User: Which surface of proteasome assembly chaperone 3, from Aculeata, does this minibinder cover?

Target: MTERSCGIVTNGHHTDIVLRPYSNRTLLIVTHFKKFGTLLMINRESSVNGYSSDVFTIKTLFGSDNNDIHVAARYIAQELNIEKPLLLSIALKDYNVKTLKSIVATVNQIKSW

Starting binder: DEERIERIKKIIDKLLEQIKGPSFLADLIRQMAERVKAEVSTISEENLEQILMVLTELVASLQ

The two are predicted to dock like this:
């Protein structure tokens, strides 16, 4: 099965997680209350001069666009060590670090890269 | 311009018809498509093209 899904309780909220890898990108859905929320495309930039850089380009395709969402998107992409572009659907009631750490820990347990 | 918007709405309607079943992912994709359709006139042309490509891929993946 290439699709992975689970539910966790973070900070008193049920969080649904769906991870679906494709050949050219990864879909990650992280949602409270079964809503898609904001859709973002996240790409890791590469260094051409031999020095490693963890720079991500984050583009909001649709939905609310605020600093909390962008900080969360960068944190998720960085902690998951994404190799392919990440298509992130995120709809959380809170973006506190405890919530994000729990989500990342769960996705790291089920990811295939 | 109004003809382009209507054409895009028809494309989204066709994608919505292809989404089958009561699954968590299908429900979310359907919700996304319906919101994009409702807001198509306010979404930038660049983002709309990317969103349509994403929706088409997601719907195909449900098949």
């Amino acid at each position: 099965m290439t699709e992975r899904s689970c539910g966790i309780v973070t900070n008193g909220h049920h969080t649904d997680i769906v991870l679906r890898p494709y050949s050219n990108r990864t879909l990650l859905i992280v949602t409270h209350f079964k809503k898609f929320g904001t859709l973002l495309m996240i790409n890791r930039e590469s260094s051409v001069n031999g020095y490693s850089s963890d720079v991500f380009t984050i583009k909001t395709l649709f939905g609310s666009d605020n600093n909390d969402i962008h900080v969360a998107a960068r944190y998720i992409a960085q902690e998951l060590n994404i190799e392919k572009p990440l298509l992130l659907s995120i709809a959380l009631k809170d973006y506190n670090v405890k919530t994000l750490k729990s989500i990342v820990a769960t996705v790291n347990q089920i990811k295939s890269w | 311009d109004e003809e382009r918007i209507e054409r895009i709405k028809k494309i989204i309607d066709k994608l919505l018809e292809q989404i089958k079943g009561p699954s968590f992912l299908a429900d979310l994709i359907r919700q996304m498509a319906e919101r994009v359709k409702a807001e198509v006139s306010t979404i930038s042309e660049e983002n709309l093209e990317q969103i349509l490509m994403v929706l088409t891929e997601l719907v195909a993946s449900l098949q």

Advisor: It covers a face of strands and the loops beside them. Target F36, L61, F62 and L87 offer nonpolar surface, bordered by polar side chains such as Y22, R25, K35 and K59. The binder meets this face with its second and third helices. Every structure and change in binding here is a computed prediction, with no measurement behind it.

User: What does the first round, E39Q+E46L, do to the binder?

Advisor: It is predicted to leave binding about the same, so the starting design stays. Glutamine at 39 rests against target F62 as glutamate does. Leucine at 46 gives up a salt bridge to target K59 and only grazes that lysine, which suggests the bridge contributes little.

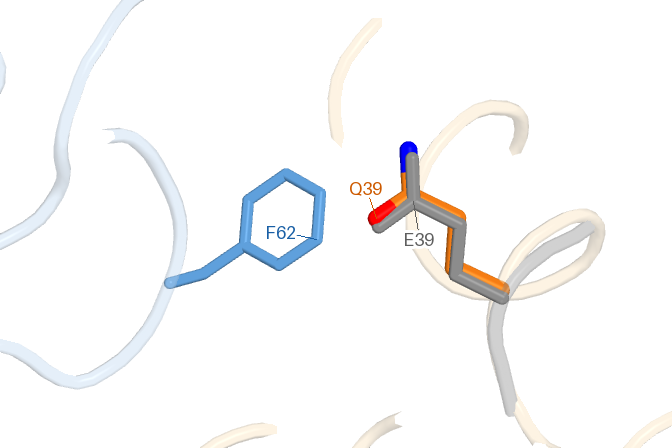
E39Q beside target F62, with the old side chain gray, the new one orange and target residues blue. Only one of the repeated predictions is pictured each time, with dashes for its possible hydrogen bonds; the text follows the consensus of the predictions, so the two can differ.

User: What about M32F+V54I?

Advisor: This pair is predicted to boost binding, and both substitutions are carried forward. Methionine at 32, on the second helix, touches only target F36, whereas phenylalanine also reaches L39 and F62. Isoleucine at 54, on the third, keeps valine's contact with target L87. Binder R35 gains a hydrogen bond to the target F36 backbone. Fuller nonpolar packing is a plausible cause, though neither substitution can claim the credit alone.

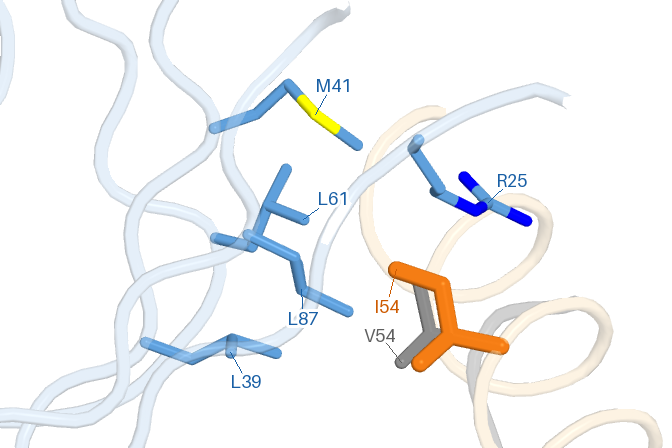
V54I among target R25, L39, M41, L61 and L87.

User: And F32I+L58A on top of that?

Advisor: Binding is predicted to diminish, so neither is kept. Isoleucine at 32 retains target F36 but loses L39 and F62, and alanine at 58 hardly reaches target Y22, which leucine lies against. Binder L28 and Q31 also leave target K35, and binder R35 loses its new hydrogen bond. Both side chains shrink, so either may leave a gap.

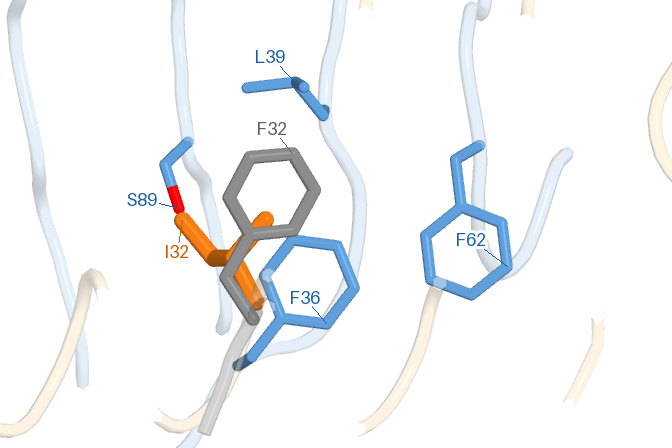
F32I near target F36, L39, F62 and S89.

User: How does I51W fare?

Advisor: It is predicted to diminish binding sharply and is dropped. Isoleucine, on the third helix, sits against target L61 and F62. Tryptophan touches both and adds a hydrogen bond to the L61 backbone, but binder V36 and I43 lose target F62, and binder Q31 loses target K35. The bulky rings probably disturb the packing around them.

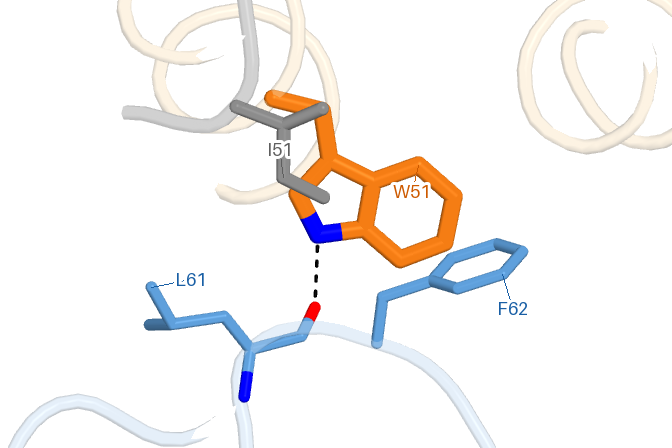
I51W next to target L61 and F62.

User: What happens with F32E?

Advisor: The prediction is diminished binding, so phenylalanine stays. Glutamate still touches target F36 and F62 but no longer L39. Binder R35 gains a hydrogen bond to the target G37 backbone, evidently too little to compensate. Placing a carboxylate among nonpolar side chains usually costs favorable interactions with water, which may explain the loss.

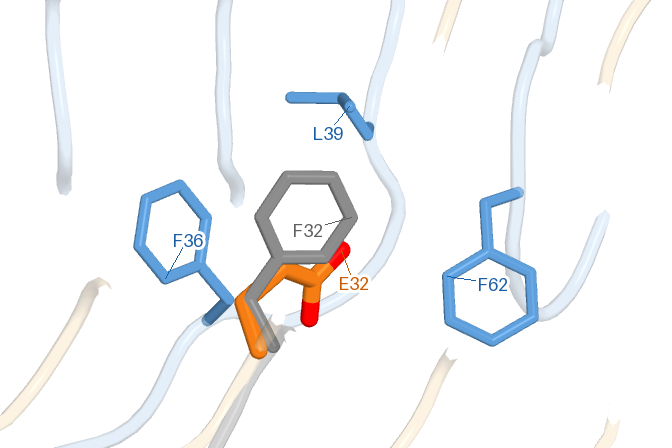
F32E with target F36, L39 and F62.

User: What does E57Q do?

Advisor: It is predicted to boost binding and joins the best design so far. Glutamate, on the third helix, leans on target Y22 and forms a salt bridge with R25. Glutamine keeps the Y22 contact and hydrogen-bonds to both target N24 and R25. An amide can donate as well as accept hydrogen bonds, which may suit this polar edge better than a charge.

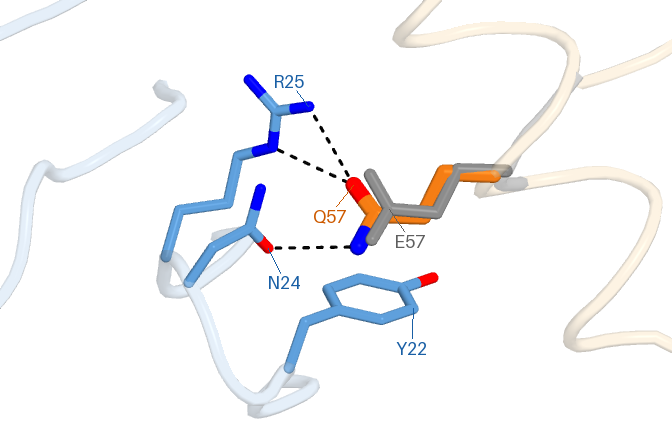
E57Q alongside target Y22, N24 and R25.

User: And D27Q?

Advisor: This substitution is predicted to boost binding too, and it is retained. Neither aspartate nor glutamine at this second-helix position makes a lasting contact with the target, although binder L25 now touches target E3. Glutamine generally favors helices more than aspartate does, so the effect could be indirect, but the contacts do not settle it.

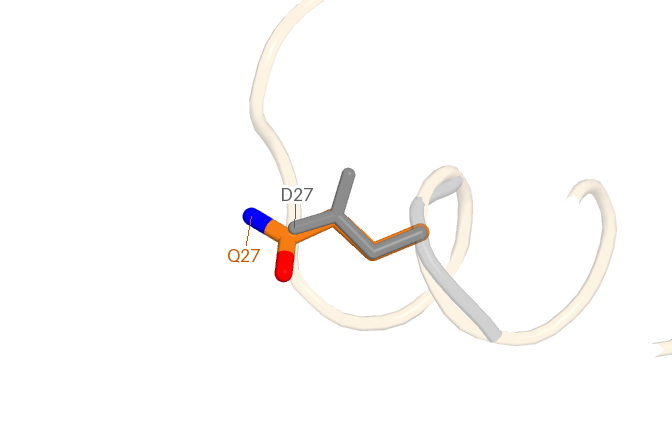
D27Q, with no target residue near enough to be drawn.

User: What comes of I51F?

Advisor: It is predicted to diminish binding greatly, so isoleucine remains. Phenylalanine meets target L39 instead of L61 and F62, and binder Q50 loses target L61 as well. Together with the tryptophan result, this suggests a space that fits a branched aliphatic side chain and accommodates aromatic rings poorly.

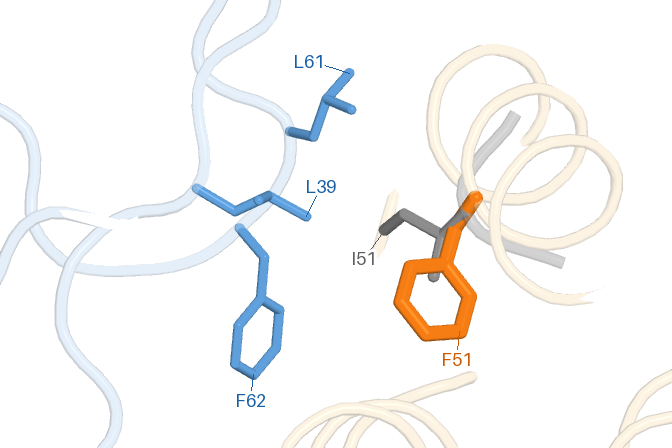
I51F among target L39, L61 and F62.

User: How about Q31D+E46D?

Advisor: Predicted binding is essentially unchanged, and the pair is not adopted. Aspartate at 31 turns glutamine's contact with target K35 into a salt bridge and preserves the hydrogen bond to the target F36 backbone. Aspartate at 46 pairs with target K59 as glutamate does. The extra charge pair brings no evident gain, perhaps because water competes for such groups.

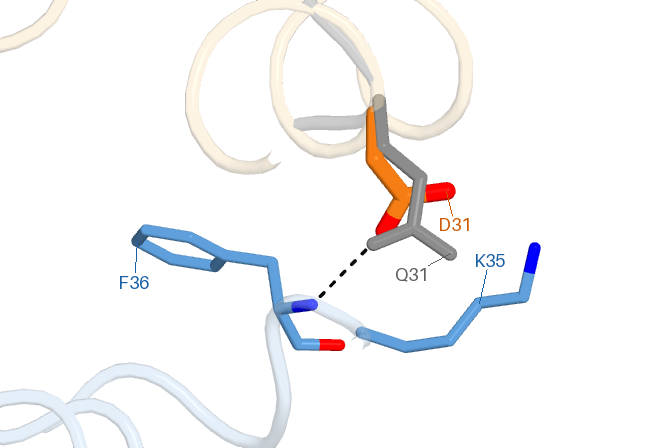
Q31D beside target K35 and F36.

User: What is the outcome of I5D+L58V?

Advisor: Together they are predicted to boost binding, and both enter the best design so far. Position 5, on the first helix, has no persistent target contact before or after. Valine at 58 lies against target Y22, as leucine does. Elsewhere, binder L25 gains target V18 and R20, and binder I29 gains target F36. The second helix may settle more closely, but which substitution is responsible remains unknown.

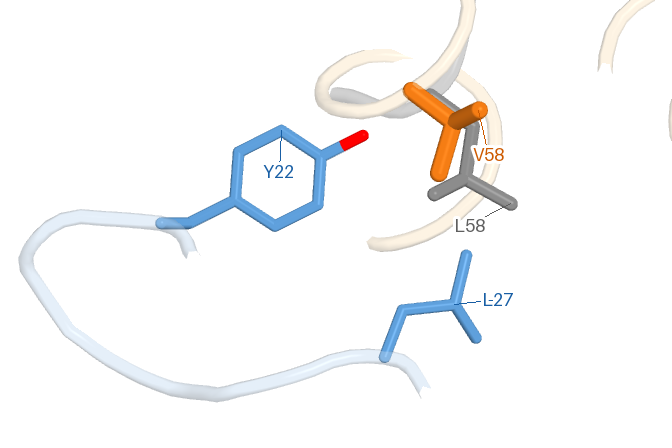
L58V near target Y22 and L27.

User: What about F24E+F32Y?

Advisor: This combination is predicted to diminish binding substantially and is set aside. Phenylalanine at 24, on the second helix, covers target D16, V18 and K34. Glutamate loses K34 and puts a negative charge near D16. Tyrosine at 32 keeps target F36 and hydrogen-bonds to S89, but gives up L39 and F62. Binder I29 also loses its contact with target F36, and binder R35 its hydrogen bond there. Charge repulsion and disrupted packing could both contribute.

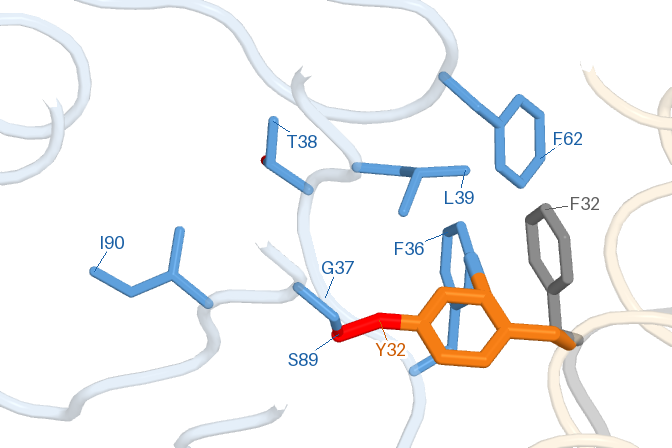
F32Y with target F36, L39, F62 and S89 among its neighbors.

User: And F24L?

Advisor: It is predicted to make little difference to binding, so phenylalanine stays. Leucine holds on to target D16 and V18 but not K34. Binder L28 and Q31 pick up contacts with that lysine, while binder L28 takes over from I29 against target F36. Neighbors seem able to compensate for a smaller nonpolar residue here.

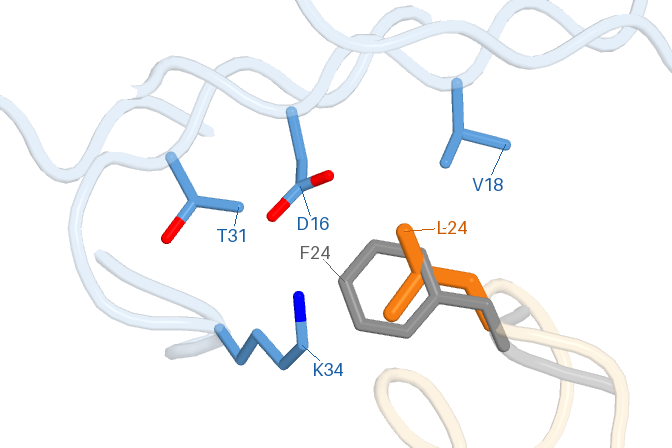
F24L by target D16, V18, T31 and K34.

User: How does F24W compare with the best design so far?

Advisor: It is predicted to diminish binding by a wide margin and is discarded. Tryptophan keeps phenylalanine's partners and adds target T31, yet binder L25 loses target E3, V18 and R20. New hydrogen bonds from binder S61 to target R20 apparently do not make up for that. The larger side chain may lever this part of the helix away.

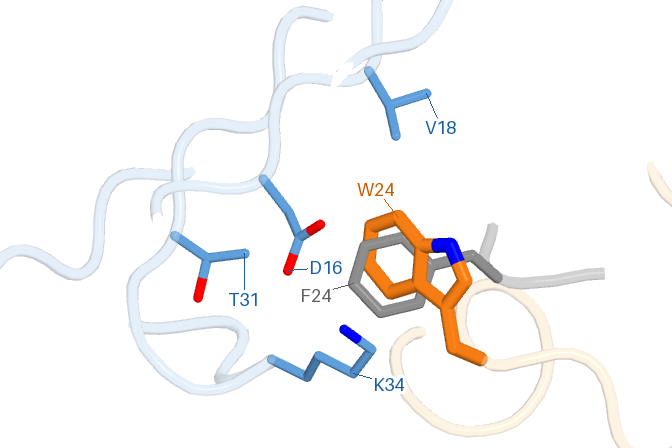
F24W by target D16, V18, T31 and K34.

User: What does E46K do?

Advisor: Binding is predicted to hold roughly steady, and glutamate is kept. The salt bridge with target K59 gives way to positive charges lying close together. Since leucine and aspartate here also appear in rounds with no net change, this position at the start of the third helix seems tolerant, perhaps because flexible lysines can turn toward water.

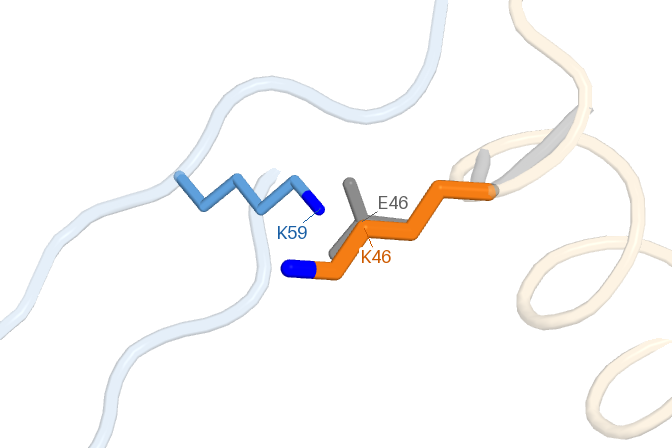
E46K next to target K59.

User: And E39D+I54E?

Advisor: The pair is predicted to diminish binding and is not carried forward. Aspartate at 39 maintains the contact with target F62. Glutamate at 54 leaves target L87, touches M41, hydrogen-bonds to Y22 and forms a salt bridge with R25. Those polar gains may not repay the loss of nonpolar packing, although the shorter side chain at 39 could share the blame.

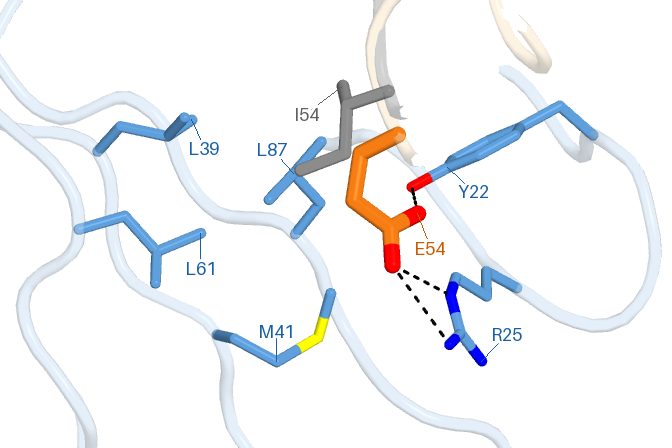
I54E among target Y22, R25, M41 and L87.

User: What happens with E39F?

Advisor: It is predicted to neither boost nor diminish binding appreciably, so the best design so far stands. Phenylalanine, on the second helix, rests against target F62 just as glutamate does and finds no new partner. This position probably sits too near the rim for a ring to add much.

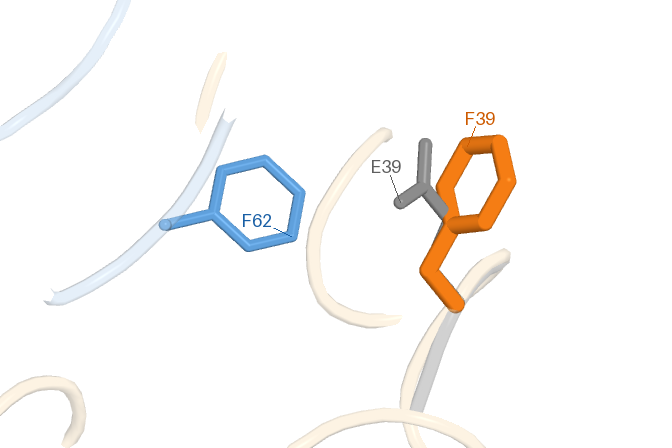
E39F beside target F62.

User: What about N47S+Q57L?

Advisor: These are predicted to diminish binding, and neither is retained. Asparagine at 47, on the third helix, hydrogen-bonds to target K59 and to the backbone of T60 and L61, whereas the shorter serine merely touches L61. Leucine at 57 lies against target Y22 and R25 but cannot make glutamine's hydrogen bonds. Binder L25 also loses target R20. The missing hydrogen bonds are a likely cause, though the two sites cannot be separated.

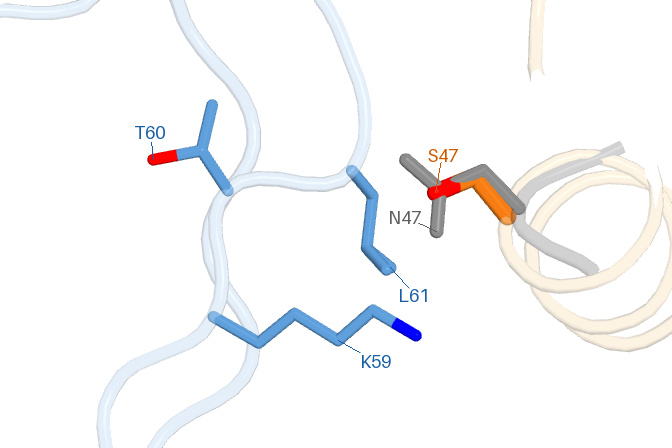
N47S near target K59, T60 and L61.

User: Which design comes out best overall?

Advisor: The one carrying I5D+D27Q+M32F+V54I+E57Q+L58V. It is predicted to bind far better than the starting design, and its interface is modelled with confidence.

Final binder: DEERDERIKKIIDKLLEQIKGPSFLAQLIRQFAERVKAEVSTISEENLEQILMILTQVVASLQ

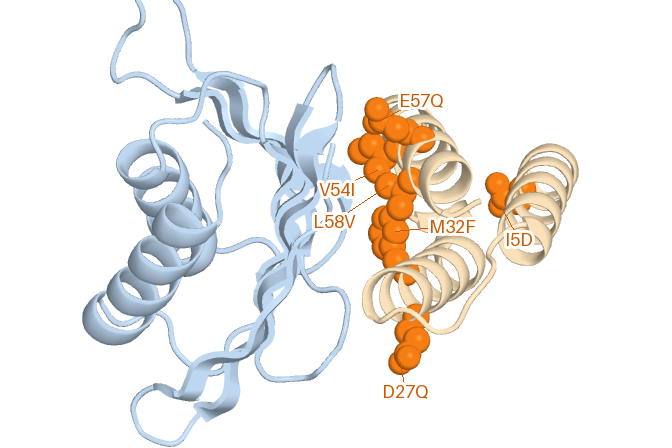
The final complex, with the target pale blue, the binder pale orange and side chains that differ from the start as orange spheres.

User: So what does this target want from a binder?

Advisor: The predictions favor a nonpolar center of well-matched sizes. That means phenylalanine at binder 32 against target F36, L39 and F62, isoleucine at 51 against target L61 and F62, and phenylalanine or leucine at 24 over target V18. Isoleucine at 54 by target L87 and valine at 58 by target Y22 also fit, though each arrives with another substitution.

Around that center, they favor amides: glutamine at binder 57 for target N24 and R25 and, less certainly, asparagine at 47 for target K59 and the nearby backbone. Glutamine at binder 27 is favored without touching the target, while binder 39 and 46 appear permissive.

They disfavor aromatic rings at binder 51, tryptophan at 24 and glutamate at 32. Glutamate at 24 or 54, isoleucine or tyrosine at 32 and alanine at 58 are also suspect, though seen only in pairs. Throughout, preserving the packing of neighboring residues appears to matter more to predicted binding than adding a salt bridge or a larger ring.